Engineer: The target is RelE, the mRNA-degrading endonuclease of a RelBE toxin-antitoxin system from Phyllobacterium.

Target sequence: MIELDYTTRFKKSLSKLSSDQQLLVRNALKLFVGEPHHQDLDFKKRSGSKYYTIRADIRLRIAMTKVGDRFYLLELTGNHDDINSLDRQKR

Starting minibinder: MSELEEKLAKLMELAKRESKTNPAWRKVYEDVLKKMEEEGVDDEDDVERFVKALKALGKEYAPNDEAYEEFLKILQ

Predicted structure:
Amino acid sequence: MIELDYTTRFKKSLSKLSSDQQLLVRNALKLFVGEPHHQDLDFKKRSGSKYYTIRADIRLRIAMTKVGDRFYLLELTGNHDDINSLDRQKR
Amino acid sequence: MSELEEKLAKLMELAKRESKTNPAWRKVYEDVLKKMEEEGVDDEDDVERFVKALKALGKEYAPNDEAYEEFLKILQ
């Protein structure tokens, strides 16, 4: 099964979301742990990036990095611009 | 050097030390070192990532090892 941990940055980004959005994030993570390739998640590695993303909602993404064979570290949640800024910041 | 950077250094030293005689710790050490080279360690978020990567890989490859208990104490 997929194992997860999270960074301080992820926790901060999650806390900025509404209660409804936080629930969507938590539900997406539950689905990811059990069915990582579920079509609703759109699990993929961003081109030219160390970050993987899943979709929690139409405008809500979760960025993570792969650590081991089944271990992912949650790095950020937010909209497309938030995720794109993460890659730009690391460049 | 920040507290988290010191923790990363201590944990990498522990993994390197144990890797000399333990194949599980060698895999932990080599996997993290390779990722650090590929991804870079530029800021505090990167440092946190690799501290947590060492924790995760230690749990996966060496969960019952006495050295892993020492590792977890460093993380506190």
């Amino acid at each position: 099964m997929i194992e997860l941990d999270y960074t301080t940055r992820f926790k901060k980004s999650l806390s900025k979301l509404s209660s409804d959005q936080q629930l969507l994030v938590r539900n997406a993570l539950k689905l990811f742990v059990g069915e990582p390739h579920h079509q609703d998640l759109d699990f993929k590695k961003r081109s030219g990036s160390k970050y993987y993303t899943i979709r929690a909602d139409i405008r809500l993404r979760i960025a993570m990095t792969k650590v081991g064979d089944r271990f992912y570290l949650l790095e950020l949640t937010g909209n497309h611009d938030d995720i794109n800024s993460l890659d730009r910041q690391k460049r | 050097m920040s507290e988290l950077e010191e923790k990363l250094a201590k944990l990498m030293e522990l993994a390197k030390r144990e890797s000399k005689t333990n194949p599980a710790w060698r895999k932990v050490y080599e996997d993290v070192l390779k990722k650090m080279e590929e991804e870079g360690v530029d800021d505090e978020d990167d440092v946190e990532r690799f501290v947590k990567a060492l924790k995760a890989l230690g749990k996966e490859y060496a969960p019952n090892d006495e050295a892993y208990e020492e590792f977890l104490k460093i993380l506190q």

Analyst: Every gain, loss or tie discussed here is a computational estimate, and the structures too are computed rather than measured.

Engineer: The first trial is K35A. In the binder's second helix, K35 hydrogen-bonds to the backbone of target K66 and rests against target V67. Is the variant predicted to outperform the starting design, our baseline?

Analyst: No, it underperforms badly, with no reliable docked arrangement. Alanine is probably too short to reach V67, and its side chain cannot hydrogen-bond.

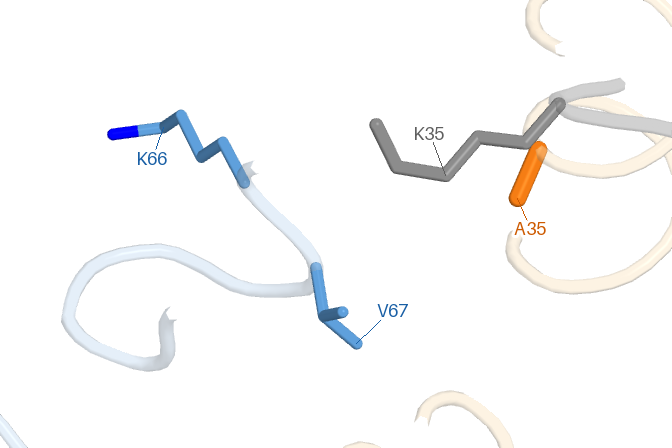
K35A overlaid on the earlier pose near K66 and V67, with the old side chain gray, the new one orange and target residues blue. Throughout, dashed lines are the polar contacts of just the one model drawn; the text counts only contacts that most of the models share.

Engineer: Binder E39, on the same helix, lies against target K50. What's the predicted verdict on E39Y?

Analyst: Very unfavourable: the complex no longer settles into a credible pose. A bulky, neutral ring may suit that lysine's surroundings less than an acid does.

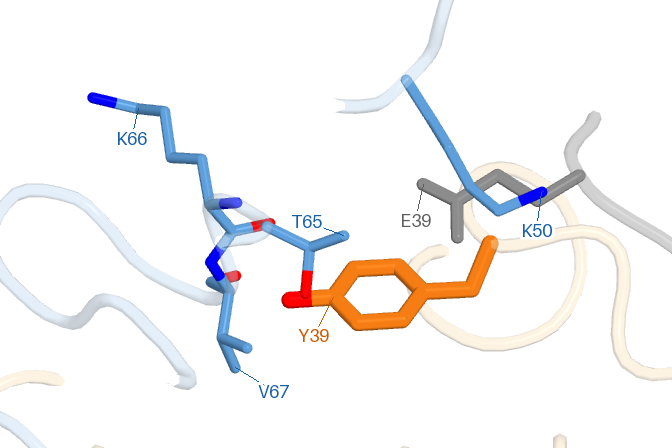
E39Y overlaid on the earlier pose near target K50, T65, K66 and V67.

Engineer: In the binder's third helix, R49 contacts target K50, T65 and L73, though its charge lies near positive K50 and K90. Is R49D modelled as a stronger binder or a weaker one?

Analyst: A much weaker one, with no dependable placement. Aspartate removes the like-charge pairing, but presumably cannot span the surface that arginine covers.

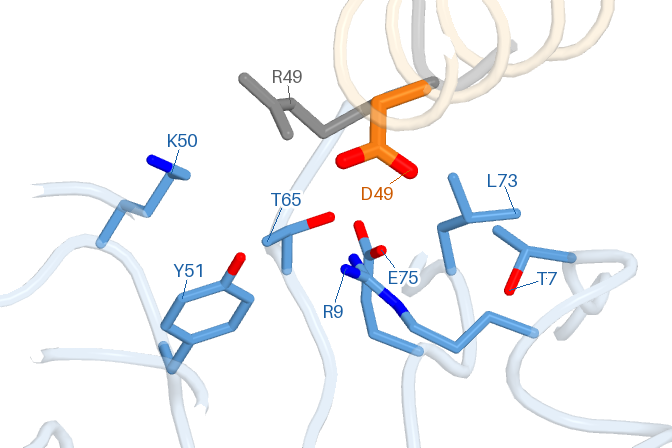
R49D overlaid on the earlier pose, with target K50, T65, L73 and E75 among its neighbours.

Engineer: Say we put D65S into the binder, at a loop position with no consistent target contact. Predicted gain, loss, or no real change?

Analyst: Gain, so D65S enters the baseline. Serine makes no lasting contact either, leaving the improvement unexplained by the interface.

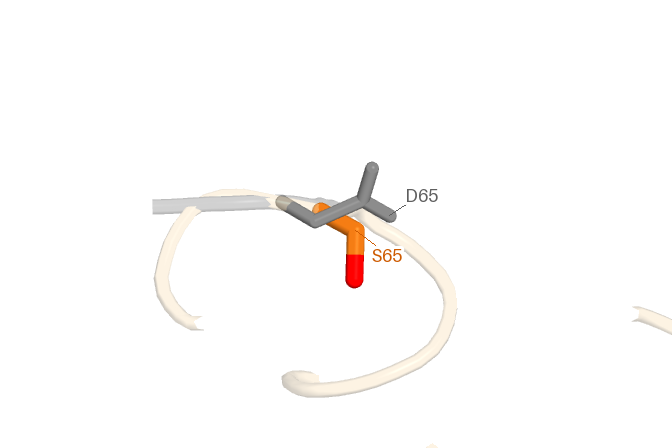
D65S, with no target residue close enough to draw.

Engineer: Binder R49 still contacts target K50, T65 and L73, now with R9 and K50 as its positive neighbours. Does R49M outperform the baseline in the predictions?

Analyst: No, it underperforms. Methionine keeps only L73. Binder E39 gains a salt bridge to target K50, and binder D43 and D46 to target K90, but these don't compensate. Arginine's reach and polar tip seem worth the nearby repulsion.

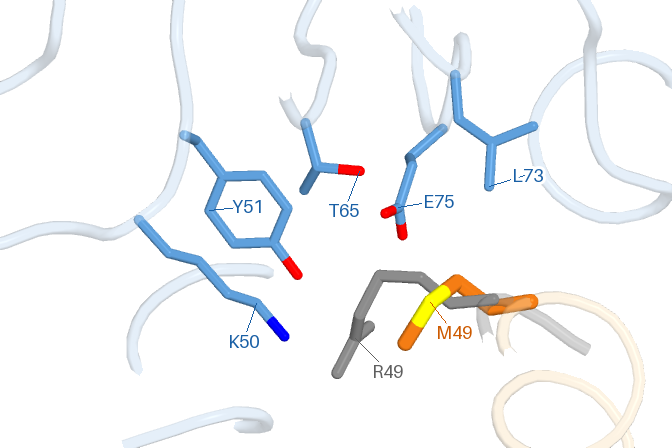
R49M beside target K50, Y51, T65, L73 and E75.

Engineer: Binder D46, in the third helix, has no steady partner in this baseline, though it paired with target K90 at the start. What's the computed verdict on D46W?

Analyst: Strongly unfavourable, and no convincing pose emerges. Lost contacts can't explain it, but removing an acid near the target's basic tail may matter, as may the added bulk.

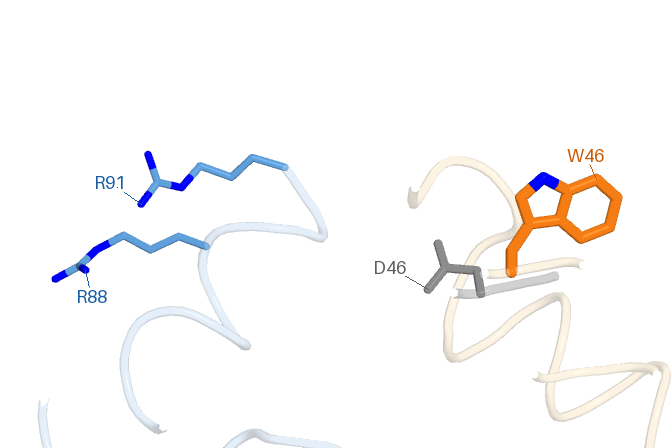
D46W near target R88 and R91.

Engineer: Next door, binder D45 lies against target R9 and forms a salt bridge with it. Which better describes D45N in the model, stronger or weaker?

Analyst: Weaker. Asparagine still touches R9 but loses the salt bridge, and a new one between binder R49 and target E75 doesn't make up for it. The two side chains are similar in size, which points to charge as the important feature.

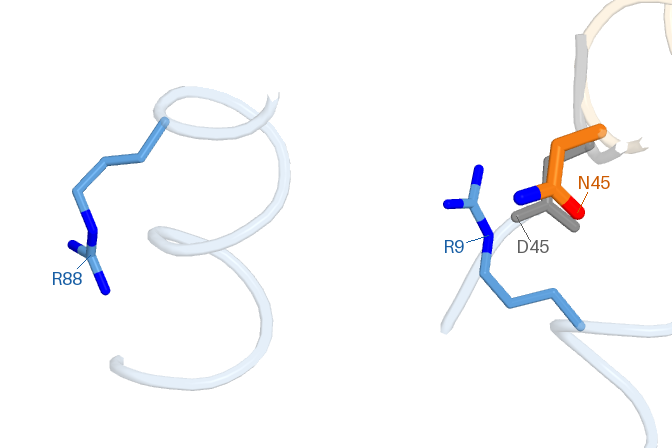
D45N beside target R9 and R88.

Engineer: Suppose we shorten binder E39, which leans on target K50, with E39D. Do the predictions show a gain, a loss, or no real change?

Analyst: A gain, and E39D is carried forward. Aspartate keeps the K50 contact, and binder R49 picks up the salt bridge to target E75. Given the tyrosine result, a compact acid appears to fit best here.

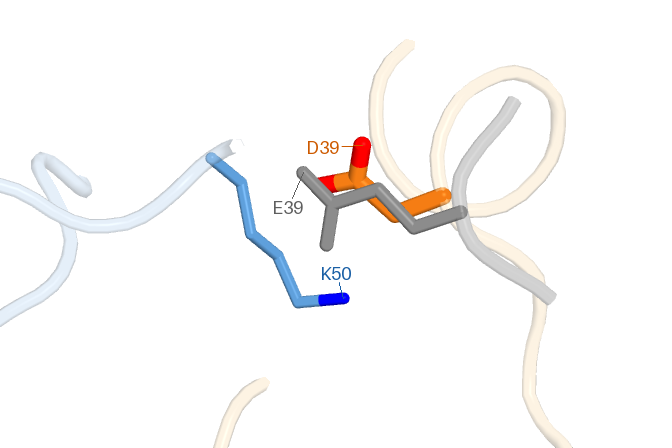
E39D beside target K50.

Engineer: Binder L54, in the third helix, has no regular contact with the target. Is L54F expected to outperform the baseline?

Analyst: No, they perform alike, so leucine stays. Phenylalanine doesn't engage the target either. Binder K35 gains contact with target V67 and binder K55 pairs with target D5, while binder K52 loses its packing against target Y6. These shifts may simply cancel.

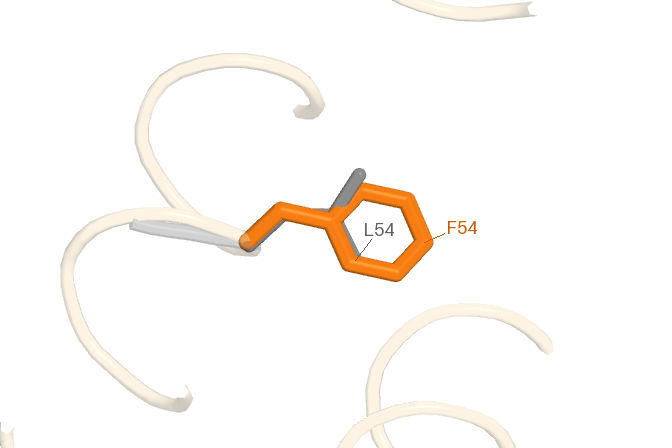
L54F, with no target residue within drawing range.

Engineer: Back to binder D45, still salt-bridged to target R9. What's the predicted verdict on D45W?

Analyst: Highly unfavourable, with no trustworthy docking. Like asparagine, tryptophan gives up the charge, and its large ring probably adds crowding.

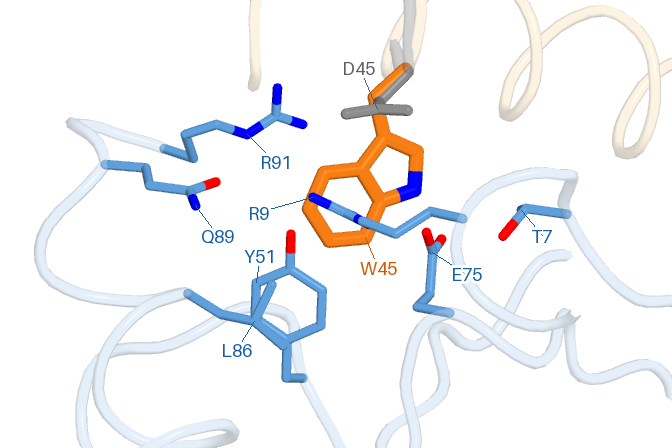
D45W overlaid on the earlier pose among target residues including T7, R9, Y51 and E75.

Engineer: Binder K52, in the third helix, forms a salt bridge with target D5, hydrogen-bonds to the backbone of target Y6, and packs against Y6 and target L73. Is K52N predicted to be stronger or weaker?

Analyst: Far weaker, and its position on the target becomes uncertain. Asparagine is likely too small to serve both the polar partners and L73.

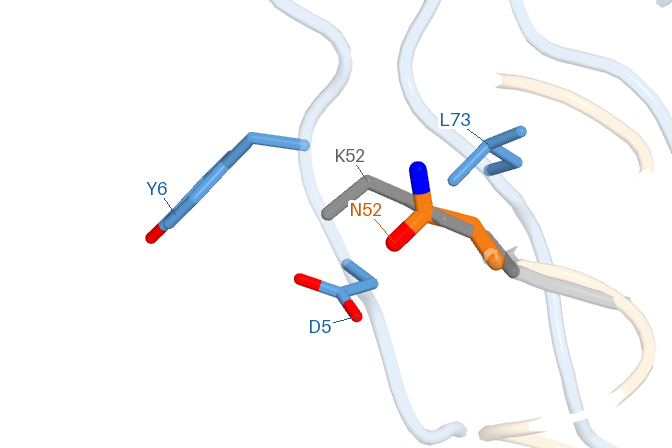
K52N near target D5, Y6 and L73.

Engineer: Say we make L57N, where the binder's third helix rests a leucine on target V67. Computed gain, loss, or no real change?

Analyst: Gain, and L57N joins the baseline. Asparagine hydrogen-bonds to the V67 backbone. Binder E60 also trades its unfavourable proximity to target D69 for a salt bridge with target R70, and binder Y61 hydrogen-bonds to D69. This loop's exposed backbone seems to reward a polar partner more than a greasy one.

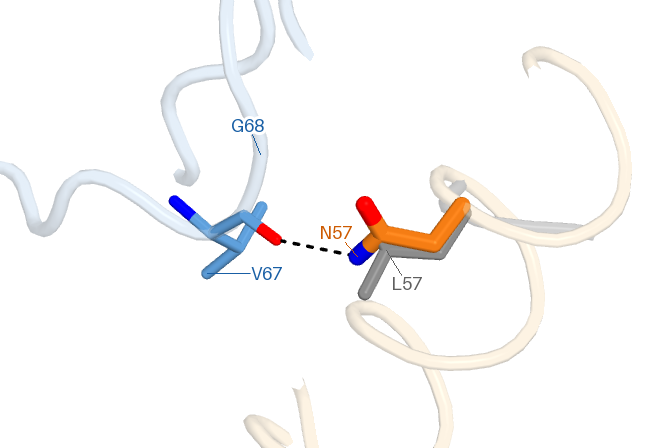
L57N beside target V67 and G68.

Engineer: In this baseline, binder D46 forms a salt bridge with target K90. Does the model have D46Q outperforming it?

Analyst: No, it falls far short. Glutamine only grazes target R91. Binder D45 pairs with R91, and binder K52 and K55 add contacts to target D5, but binder R49 loses target T65 and binder E60 loses target R70. Both neutral replacements for D46 fare badly, suggesting that its charge matters.

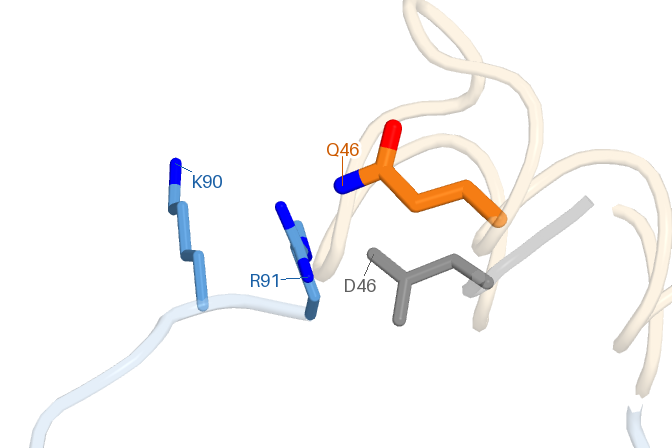
D46Q near target K90 and R91.

Engineer: Binder K35 now only brushes target K66. What's the predicted verdict on K35M?

Analyst: Favourable: binding improves, and K35M is kept. Methionine settles against target V67. It plausibly supplies the length alanine lacked, with a nonpolar end better suited to valine than lysine's charged one.

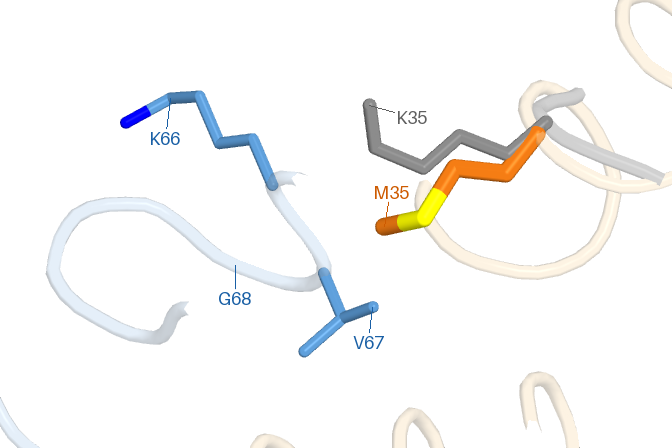
K35M beside target K66, V67 and G68.

Engineer: Binder D31, in the second helix, sits near another acid, target D69. Is D31K expected to bind more strongly or more weakly?

Analyst: Neither; it is predicted to bind equivalently, so D31 remains. Lysine forms a salt bridge with D69, and binder K59 gains contact with target F71. An ion pair exposed to water may earn little.

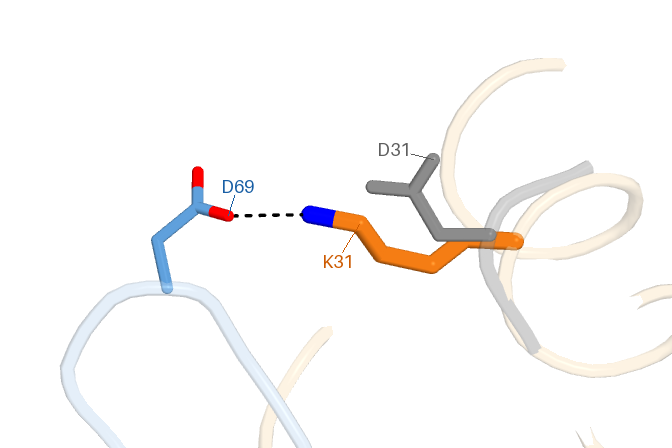
D31K beside target D69.

Engineer: Suppose we try K52H, replacing the binder lysine that pairs with target D5 and lies against target Y6 and L73. Predicted gain, loss, or no real change?

Analyst: No real change, and lysine stays. Histidine hydrogen-bonds to D5 and the Y6 backbone while packing against D5 and L73. A salt bridge seems dispensable here if the side chain fits and supplies hydrogen bonds.

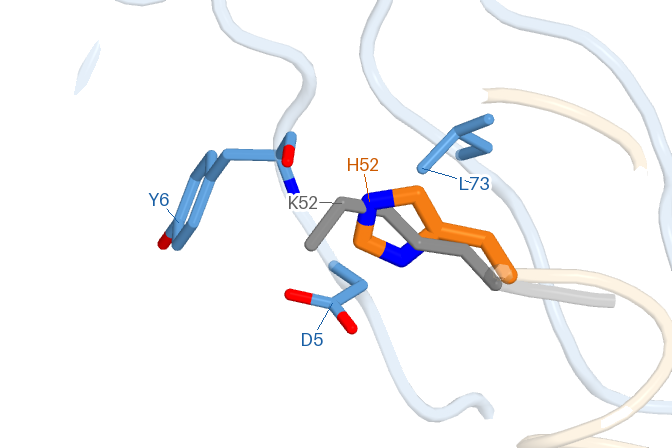
K52H beside target D5, Y6 and L73.

Engineer: Binder E60, in the third helix, pairs with target R70 and touches target F71. Is E60R predicted to outperform the baseline?

Analyst: No, it underperforms by a wide margin. Arginine keeps F71 and bonds to target E3 and the D69 backbone, but the R70 pairing is gone. Binder R49 also shifts from target K50 and E75 to hydrogen bonds with target T65 and the K66 backbone, while binder D46 pairs with K50. The charge reversal may unsettle the wider interface.

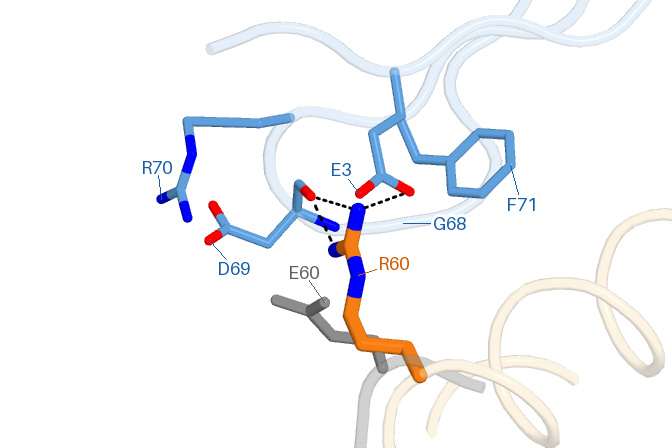
E60R among target E3, G68, D69, R70 and F71.

Engineer: What's the computed verdict on K52R, again replacing the binder lysine that meets target D5, Y6 and L73?

Analyst: Unfavourable, with much weaker predicted binding. Arginine keeps the D5 salt bridge, packs against D5 and L73, and hydrogen-bonds to the Y6 backbone. Binder D46 pairs with target K50 as binder R49 leaves it. The contacts don't readily explain so large a drop; since histidine is tolerated, fit may count for more than charge.

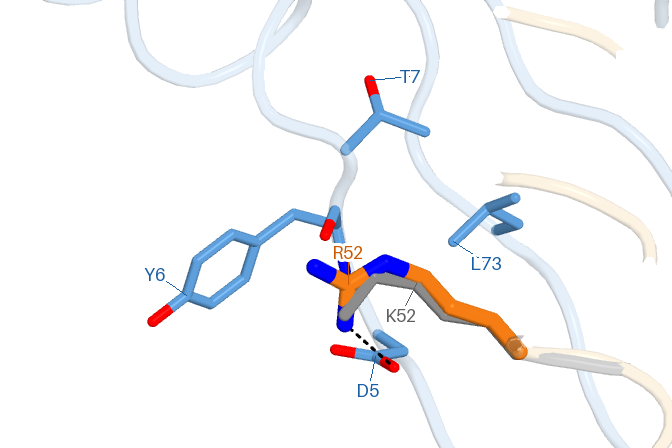
K52R beside target D5, Y6, T7 and L73.

Engineer: Which design comes out best overall?

Analyst: The one carrying K35M, E39D, L57N and D65S. It is predicted to bind far better than the start, with a confidently modelled interface.

Final sequence: MSELEEKLAKLMELAKRESKTNPAWRKVYEDVLKMMEEDGVDDEDDVERFVKALKANGKEYAPNSEAYEEFLKILQ

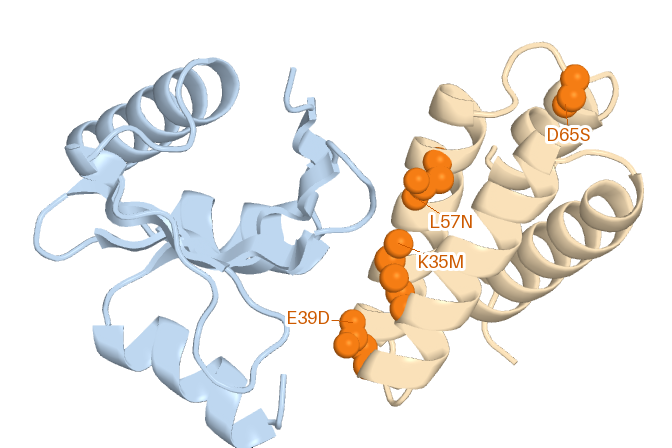
The final complex, with the target pale blue, the binder pale orange and side chains that differ from the start as orange spheres.

Engineer: So what does this target want from a binder?

Analyst: The predictions favour an interface carried mainly by the binder's third helix, with support from the second. They favour acids facing the target's basic residues: binder D39 at K50, D45 at R9, E60 at R70, and D46 near the basic tail, although D46 has no steady contact in the final model. Binder R49 spans target K50, T65 and L73 and pairs with E75, while binder position 52 takes lysine or histidine against target D5, Y6 and L73. Around target V67, they favour a long nonpolar side chain at binder 35 and a backbone hydrogen bond from binder N57. Binder E48 also hydrogen-bonds to target T8, and binder A53 and A56 sit against target V67 and F71, though none of those three is varied here. Serine is preferred at binder 65 for reasons the contacts don't reveal.

The predictions argue against bulky aromatics at binder 39, 45 and 46, neutralising 45 or 46, reversing the charge at 60, alanine at 35, aspartate or methionine at 49, and asparagine or arginine at 52. They also suggest that a new salt bridge alone is no assurance of a better design.